Mutations in a minibinder against a bacterial ABC transporter subunit

The target is a putative branched-chain amino acid ABC transporter ATP-binding component from bacteria.

Target sequence: MTLSETQSPLLRICALTKRFGGFTALHSVSVDIRPGERFGLIGPNGSGKTTLINCISGAFRTEPGTILFRDEDITRLQPHMRTRRGIARSFQIPRPFRSMTVAENLMVALDFAAGEHVSMTQRRDTMMSILDQMGLGSKVNASTTRLSQVELRKMELARAMATRPKLLISDEAMAGLSSSEVDEVLDLLLSLASRDITIIMIEHIMQAVMRFSERVMCLDAGRIIAIGTPSEVMADKRVQEAYLGT

Starting binder: NEEIEDLLNKAEKFLVKVYFKDGFDDEEMEELIKEVKKAMKKIEEEMDDLDDDDEEEIKKADELAEILMYLEEILVMLERMKEENDALKSKEQ

Co-folded model of the target and the binder:
């Protein structure tokens, strides 16, 4: 069998459970994500979305369950080892180094990602390519304190791209943006997805989820309550009822 | 947390010296590594102690996890710098 219809999932989560004391925040969550997939993750606040992402990125220990990435069991790997394997995450709250320029922030990220020394010329060329891709090419020497909110979001994506990910987790990258700014970030994420990058999008803006995603998963109270196309999930009564408890 | 923010600022200033200024103090680097490791351990213990009956405690765990990942990035950078610096000193002797 060639690598057609039966390709291994890029990410396989198998019966993943996360407890905080006696409370179970994730209840035996199982899902496969295919290479190149545009995948939406939705659910009300407290549904386990961020907890799941923290388990995938290695910030939380899990018990029981396993996480396979590119057919490797990464369940016990530290976060930086998962990053080296190709998992990147943009954080919900941007945390650039405030005393550094855009260029300086990305140069540090490139050094972290390399795992070995990279020449100054190679780093600069890669930096400029990433910044151009993110629409930040005119901001190379700008202080991060002078960036607009959308530019900060793009900077966080740029830092994530420095690791050359196979899986990018976009964690509420559109929060607080105007509708035109949401369109900018959405177009950027669609462009990244077209370059053999698998993307998990976590958003509350349903129009963005529906435009971006091939498949959507809804979490509620730590359980998967629906998986399907955006239309199927948004029409699901269980999904609608989960959001009514706002 | 004010202690964590102070540590992150200290690490940031140190990284500026390393990447964009002339040199750094070996003792300052060693002390910073120790402080980052201590903060990471404290955060891990705090995450283990959170009460599950409070949804705000889960949100706090998620926030601590983000800080922990950020500190882990810094630690990896610092330890790599230490290895490179130690190798240069051995070569000079």
């Amino acid at each position: 069998m060639t690598l057609s219809e039966t390709q291994s999932p890029l990410l396989r989560i198998c019966a993943l459970t996360k407890r905080f004391g006696g409370f179970t925040a994730l209840h035996s969550v199982s899902v496969d994500i295919r290479p190149g997939e545009r995948f939406g993750l939705i659910g009300p606040n407290g549904s386990g979305k961020t907890t799941l992402i923290n388990c995938i990125s290695g910030a939380f220990r899990t018990e029981p369950g396993t996480i396979l990435f590119r057919d490797e069991d990464i369940t016990r790997l530290q976060p930086h080892m998962r990053t080296r394997r190709g998992i990147a995450r943009s954080f919900q709250i941007p945390r650039p180094f405030r005393s550094m320029t855009v260029a300086e922030n990305l140069m540090v990220a490139l050094d972290f990602a390399a795992g070995e020394h990279v020449s100054m010329t190679q780093r600069r060329d890669t930096m400029m390519s990433i910044l151009d891709q993110m629409g930040l090419g005119s901001k190379v020497n700008a202080s991060t304190t002078r960036l607009s909110q959308v530019e900060l979001r793009k900077m966080e994506l740029a830092r994530a791209m420095a690791t050359r990910p196979k899986l990018l987790i976009s964690d509420e990258a559109m929060a607080g943006l105007s509708s035109s700014e949401v369109d900018e970030v959405l177009d950027l994420l669609l462009s990244l997805a077209s370059r053999d990058i698998t993307i998990i999008m976590i958003e509350h803006i349903m129009q963005a989820v529906m435009r971006f995603s091939e498949r959507v998963m809804c979490l509620d109270a730590g359980r998967i309550i629906a998986i399907g196309t955006p239309s199927e999930v948004m029409a699901d009564k269980r999904v609608q009822e989960a959001y009514l408890g706002t | 947390n004010e202690e964590i923010e102070d540590l992150l600022n200290k690490a940031e200033k140190f990284l500026v010296k390393v990447y964009f200024k002339d040199g750094f103090d070996d003792e300052e680097m060693e002390e910073l590594i120790k402080e980052v490791k201590k903060a990471m351990k404290k955060i891990e213990e705090e995450m283990d102690d959170l009460d599950d009956d409070d949804e705000e405690e889960i949100k706090k765990a998620d926030e601590l996890a983000e800080i922990l990942m950020y500190l882990e990035e810094i630690l990896v950078m610092l330890e790599r710098m230490k290895e490179e610096n130690d190798a240069l000193k051995s070569k000079e002797q």

All structures and binding effects described here are computed, not measured, and remain predictions however plausible they seem.

1. The first candidate carries Tyr19→Trp, Phe20→Leu, Asp62→Glu and Met69→Thr. Originally, binder Tyr19 and Phe20 rest on target Val108, while Asp62 hydrogen-bonds to target Thr51 and Asn54, and Met69 lies against target Ser57, Ala59, Pro79 and Phe91. Predicted affinity decreases relative to the start. No reliable pose emerges, perhaps because helices 1 and 3 are disturbed together.

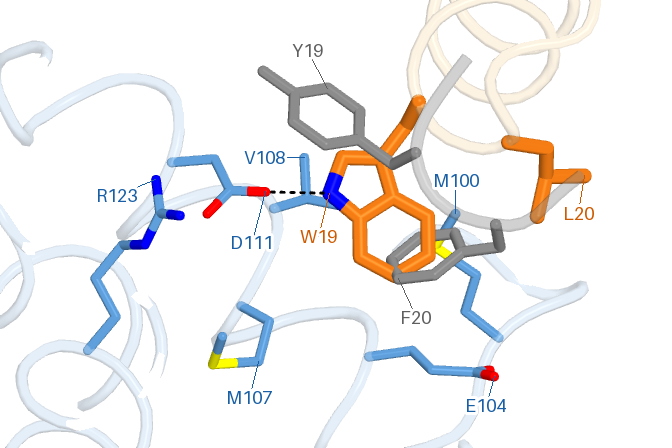
Tyr19→Trp and Phe20→Leu near target Met100, Val108 and Asp111, with old side chains gray, new ones orange and target residues blue. The close-ups each come from a single predicted structure, whose polar contacts are dashed; only those that persist from model to model count as bonds in the text.

2. This candidate combines Asn9→Glu, Lys17→Arg, Asp52→Lys and Tyr70→Met. Asn9 hydrogen-bonds to target Arg98, and Tyr70 to the target's Arg95 backbone; loop residue Asp52 touches target Gly22 and Phe23, and Lys17 has no steady partner. By the model, binding is less likely. Met70 still touches target Arg95, but both hydrogen bonds vanish and the loop contact weakens, which may explain the decline.

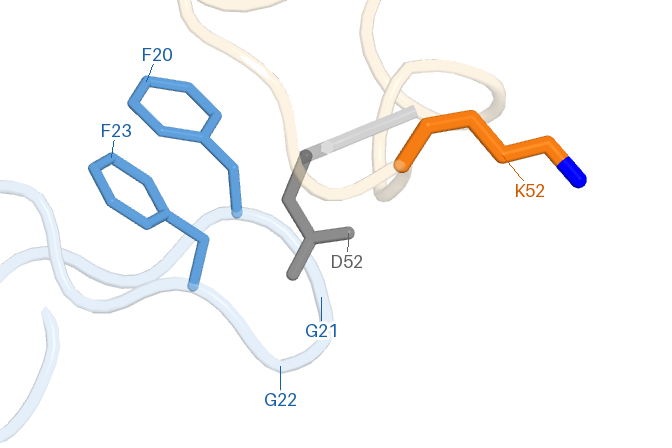
Asp52→Lys beside target Phe20, Gly22 and Phe23.

3. Ala65→Lys and Tyr70→Leu alter helix 3, where Ala65 sits against target Asn54 and Phe60 and Tyr70 bonds to target Arg95. Predicted affinity decreases sharply. The binder cannot be placed with confidence; lysine may be too long for the alanine's space.

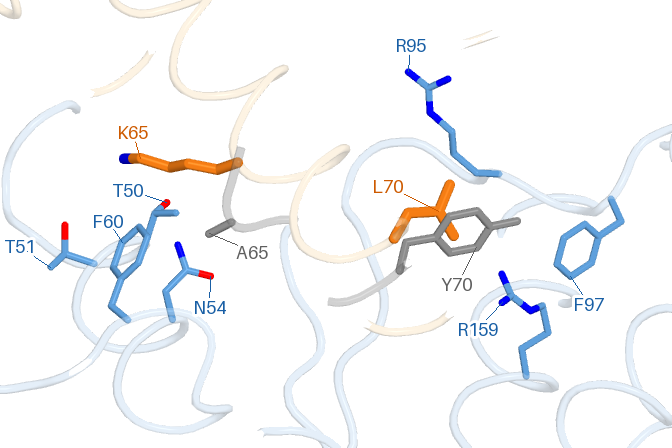
Ala65→Lys and Tyr70→Leu with target Asn54, Phe60 and Arg95.

4. Tyr19→Asp and Arg80→Trp replace two partners of target Asp111, which hydrogen-bonds with the tyrosine and forms a salt bridge with the arginine. The model finds this candidate far less likely to bind. Its pose is uncertain, but removing a positive charge and adding a negative one near an aspartate is plausibly unfavorable.

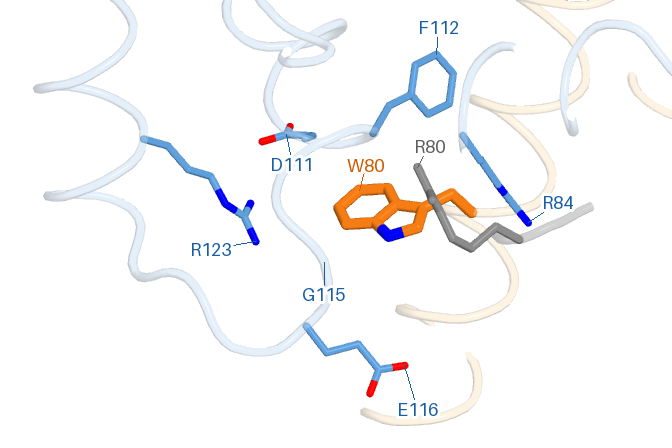
Arg80→Trp near target Arg84, Asp111 and Phe112.

5. The mutations are Asp52→Asn, Ala65→Ile, Met69→Arg and Glu73→Gly. The old residues contact target Phe23, Phe60, Phe91 and Arg159, respectively. Predicted affinity decreases. Without a dependable pose, crowding at binder positions 65 and 69 and a helix loosened by glycine are only possible causes.

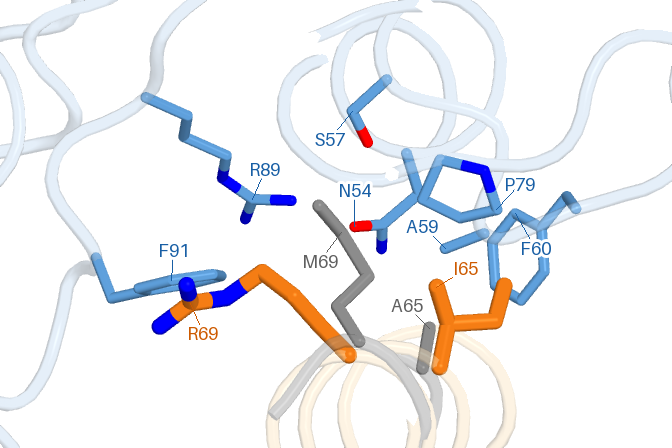
Met69→Arg and Ala65→Ile, laid onto the earlier design's pose, near target Phe60, Pro79 and Phe91.

6. Val16→Ala and Glu72→Val come next. Val16 touches target Met100, while Glu72 lies on target Pro79 and His80, hydrogen-bonding to the latter. Predicted affinity increases greatly, making this the best design so far, and both mutations carry forward. Ala16 only grazes its partner; Val72 keeps both neighbors without hydrogen bonds. Elsewhere, binder Leu68 gains target Ala59, and binder Asp48 pairs with target Arg61. A compact nonpolar residue at 72 may seat helix 3 better, although the two mutations' effects cannot be separated.

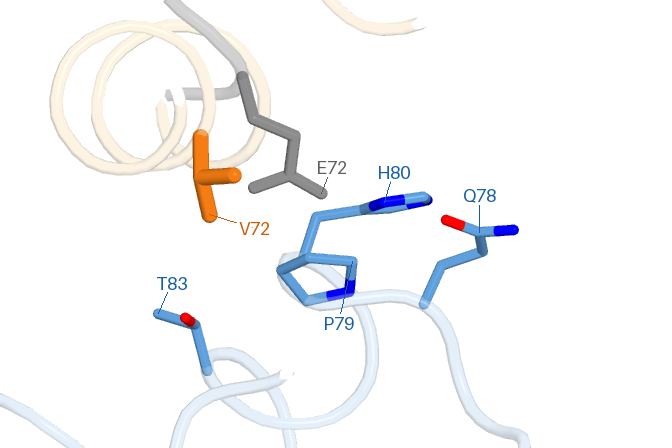
Glu72→Val beside target Pro79 and His80.

7. Phe20→Tyr changes a ring now touching target Glu104, Met107 and Val108, and Met69→Val shortens the side chain reaching target Ser57, Ala59, Pro79 and Phe91. Binding becomes much less likely in the model. Tyr20 merely brushes target Glu104, and Val69 retains only target Phe91, suggesting costly losses of packing at both sites.

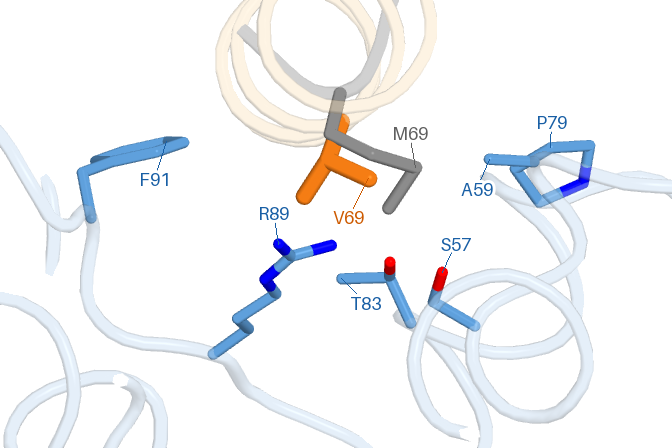
Met69→Val among target Ser57, Ala59, Pro79 and Phe91.

8. Ala61→His, Asp62→Lys, Met69→Gln and Arg80→Trp replace helix 3 residues touching target Phe60, Thr50, Pro79 and Phe112, respectively. There is a large decrease in predicted affinity. Lys62 pairs with target Glu172 and Trp80 packs broadly, but the pose shifts and binder Phe20 leaves target Met107 and Val108. The new contacts apparently cannot compensate.

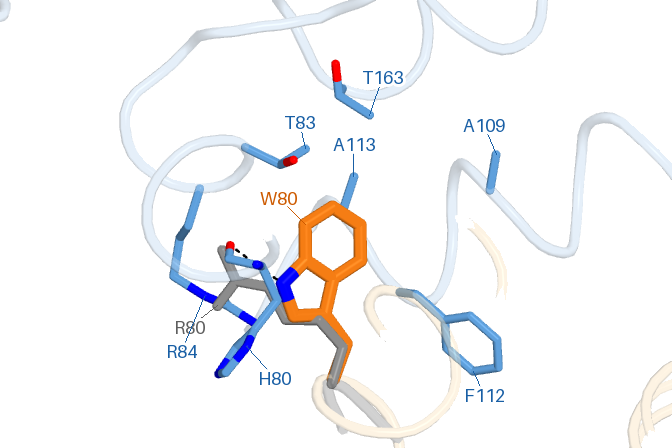
Arg80→Trp near target His80, Arg84 and Phe112, with the old binder laid onto the new pose.

9. This candidate carries Phe20→Val, Asp48→Pro, Glu66→Pro and Glu83→Asn. Binder Phe20 covers target Met107 and Val108, Glu66 touches target Phe91, and Asp48 and Glu83 form salt bridges with target Arg61 and Arg84. Predicted affinity decreases steeply. Val20 has no stable contact and both bridges disappear; the prolines probably also strain helices 2 and 3.

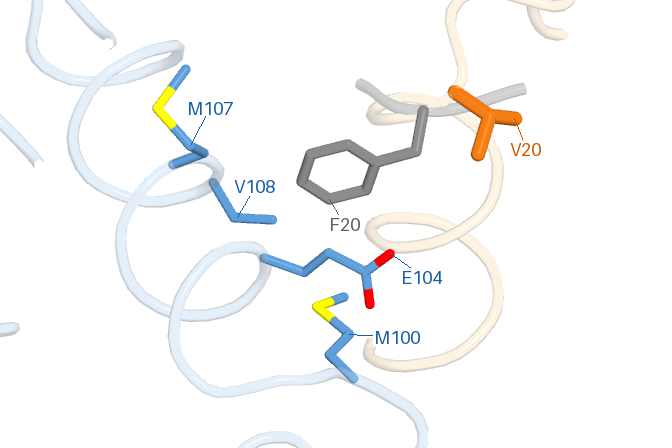
Phe20→Val near target Met100, Met107 and Val108.

10. Glu12→Asp, Tyr19→Met, Glu73→Ala and Glu84→Asp are made together. Glu12 hydrogen-bonds to the target backbone at Arg98 and Ser99, Tyr19 touches target Val108 and Asp111, Glu73 pairs with target Arg159, and Glu84 skims the target. Predicted affinity increases, and all four mutations join the best design so far. Asp12 and Met19 preserve their predecessors' contacts, while Ala73 and Asp84 have no steady ones. Binder Leu15 and Phe20 gain target Phe97 and Met100, so helix 1 may sit more snugly, though no single mutation can be credited.

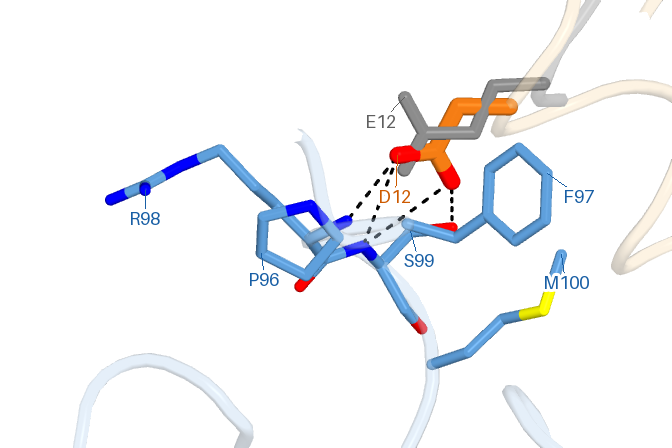
Glu12→Asp beside target Phe97, Arg98 and Ser99.

11. The mutations are Asp12→Ser, Phe20→Asn, Glu66→Gln and Arg80→Leu. Binder Phe20 covers the patch around target Met107; the others bond to the target backbone, Asp12 at Arg98 and Ser99, Glu66 at Gln92, and Arg80 at Phe112 and Ala114. By the model, binding is far less likely. Ser12 and Leu80 lose their backbone bonds and Asn20 disengages, probably weakening several anchors at once.

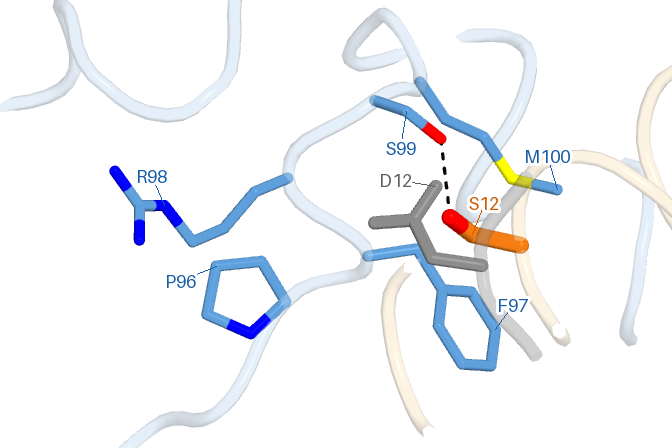
Asp12→Ser beside target Phe97, Arg98 and Ser99.

12. Glu5→Asp, Ile58→Phe, Asp62→Leu and Met69→Thr replace residues contacting target Arg95, Phe23, Thr50 and Pro79, respectively. Predicted affinity decreases. Phe58 and Leu62 keep their neighbors, but Asp5 loses a salt bridge and Thr69 misses target Ser57, Ala59 and Pro79. Both may simply be too short.

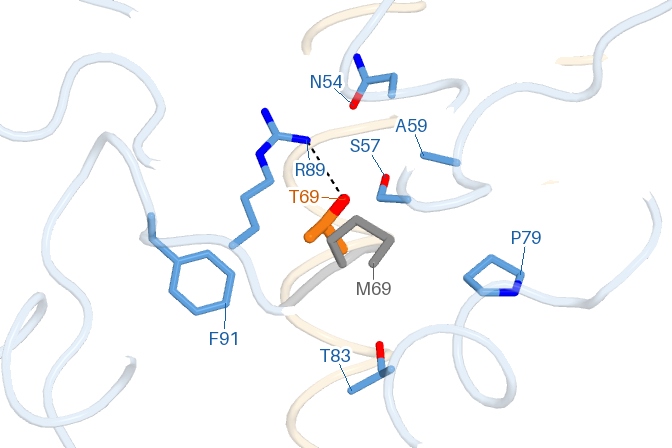
Met69→Thr among target Ala59, Pro79, Arg89 and Phe91.

13. Ala61→Met and Met77→Leu alter residues resting on target Phe60 and Phe112, respectively. Predicted affinity is essentially unchanged, and neither is kept. Met61 adds target Phe20 and Leu77 adds target Val108, suggesting that these sites tolerate other nonpolar side chains without a clear benefit.

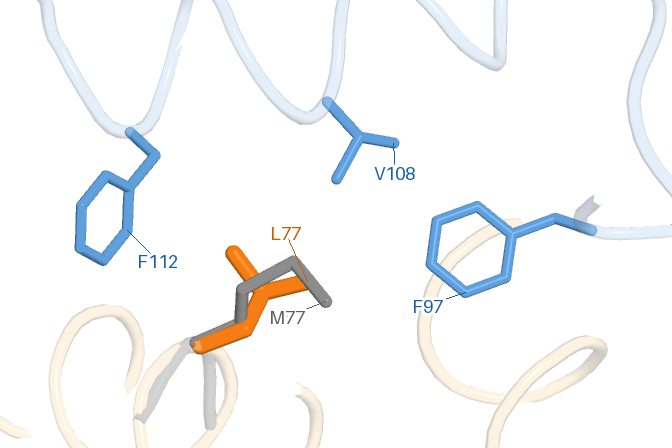
Met77→Leu near target Phe97, Val108 and Phe112.

14. This candidate combines Lys13→Thr, Leu68→Tyr, Arg80→Leu and Lys91→Tyr. The lysines make little or no contact, Leu68 touches target Ala59, and Arg80 bonds to the target backbone. The model rates binding as less likely. Tyr68 adds target Pro79, but Leu80, against target Arg84 and Phe112, cannot supply arginine's hydrogen bonds, a plausible cause.

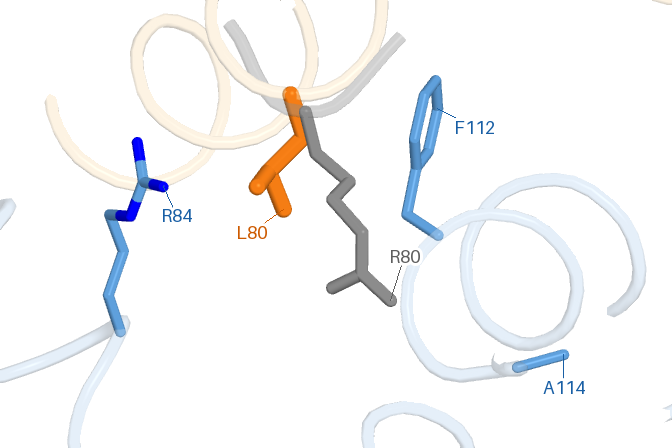
Arg80→Leu near target Arg84, Phe112 and Ala114.

15. Ala61→Met and Ala65→Gly change two alanines lying on target Phe60. Predicted affinity decreases. Met61 again reaches target Phe20, whereas Gly65 hardly meets the surface. Since Met61 is tolerated in candidate 13, glycine is the likelier cause, through lost packing or a more flexible helix.

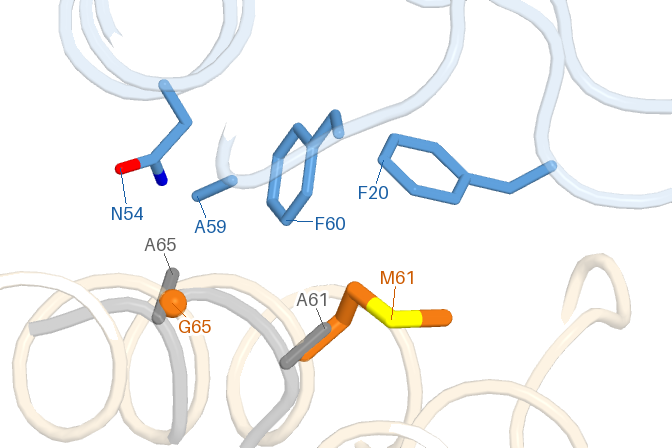
Ala65→Gly and Ala61→Met near target Phe20, Asn54 and Phe60.

16. Ile58→Glu replaces a contact with target Phe20 and Phe23, and Leu68→Phe one with target Ala59. The candidate is less likely to bind, by the model. Phe68 adds target Pro79; Glu58 hydrogen-bonds to target Thr51 but loses target Phe20. A carboxylate probably suits this aromatic patch poorly, though a ring at binder position 68 may also cost something.

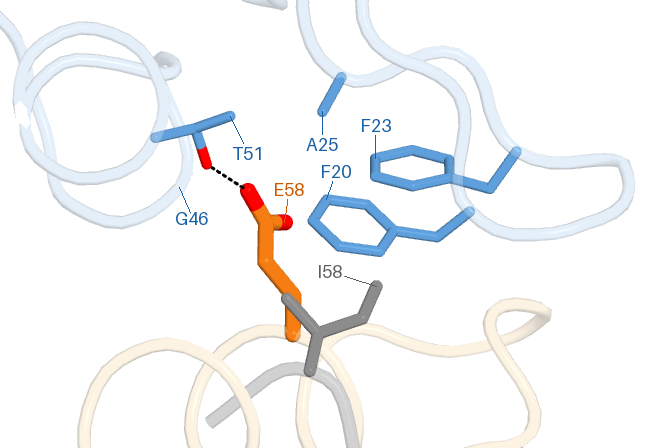
Ile58→Glu near target Phe20, Phe23 and Thr51.

17. Lys13→His, Phe20→His, Ala65→Tyr and Glu83→Asp replace residues that respectively graze target Ser99, cover Met107, touch Phe60 and pair with Arg84. Predicted affinity decreases markedly. His20 keeps only target Glu104, Asp83 loses the salt bridge, and Tyr65 meets target Ser57, Ala59 and Arg89. The pose shifts, possibly to accommodate the bulky tyrosine.

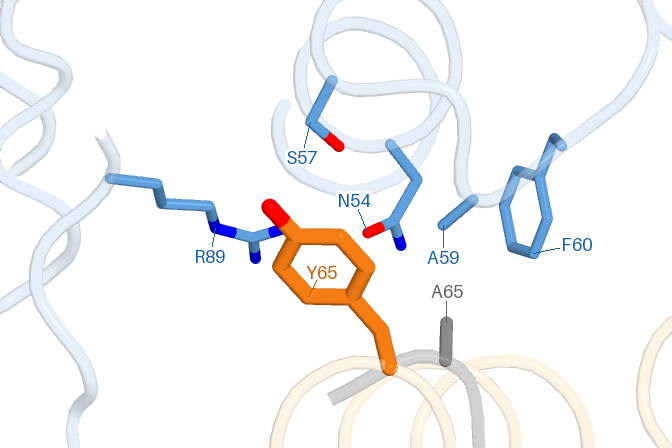
Ala65→Tyr among target Ser57, Ala59, Phe60 and Arg89.

18. The mutations are Asp62→Glu, Met69→Leu, Val72→Asp and Ile74→Leu, at sites touching target Thr50, Phe91, His80 and Phe97, respectively. The model makes binding far less likely. Glu62 bonds to target Thr51, Leu69 keeps methionine's partners, and Leu74 loses contact. Asp72 restores hydrogen bonds to target His80, yet nearby binder Leu75 and Val76 lose packing. With candidate 6, this suggests, without isolating it, a nonpolar preference at binder position 72.

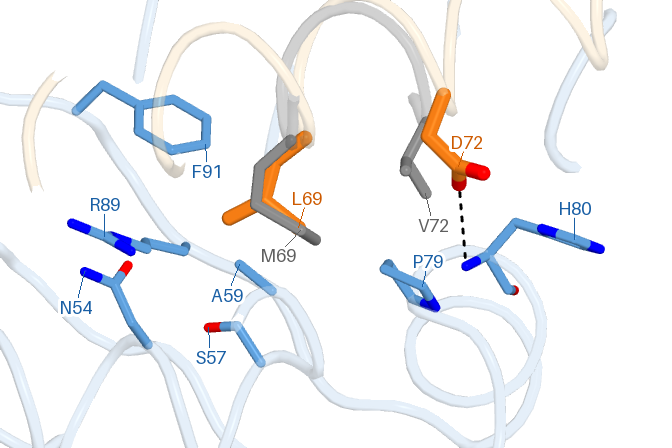
Met69→Leu and Val72→Asp near target Pro79, His80 and Phe91.

The best design overall is candidate 10, whose predicted affinity is far above that of the start. It carries Glu12→Asp, Val16→Ala, Tyr19→Met, Glu72→Val, Glu73→Ala and Glu84→Asp.

Final binder: NEEIEDLLNKADKFLAKVMFKDGFDDEEMEELIKEVKKAMKKIEEEMDDLDDDDEEEIKKADELAEILMYLVAILVMLERMKEDNDALKSKEQ

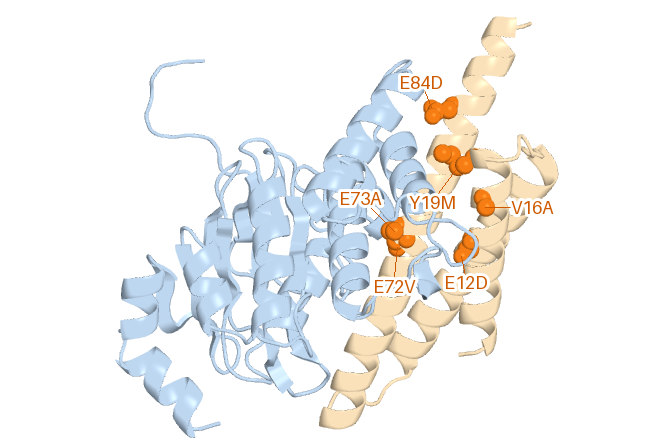
The final complex, with the target pale blue, the binder pale orange and side chains that differ from the start as orange spheres.

The predictions favor nonpolar packing supported by hydrogen bonds to the target backbone, although each preference is inferred from combined mutations. On binder helix 1, they favor a carboxylate at 12 for the backbone of target Arg98 and Ser99, and phenylalanine at 20 for target Met100, Met107 and Val108. On helix 3, they favor isoleucine at 58 against target Phe20 and Phe23, alanine at 65 against target Phe60, and methionine at 69 reaching target Ala59, Pro79 and Phe91. Farther along, valine at 72 suits target Pro79 and His80, and arginine at 80 suits the backbone of target Phe112 and Ala114. The predictions disfavor smaller or more polar residues at binder positions 20 and 69, bulk or glycine at 65, acids at 58 and 72, loss of the arginine at 80, and proline within the helices.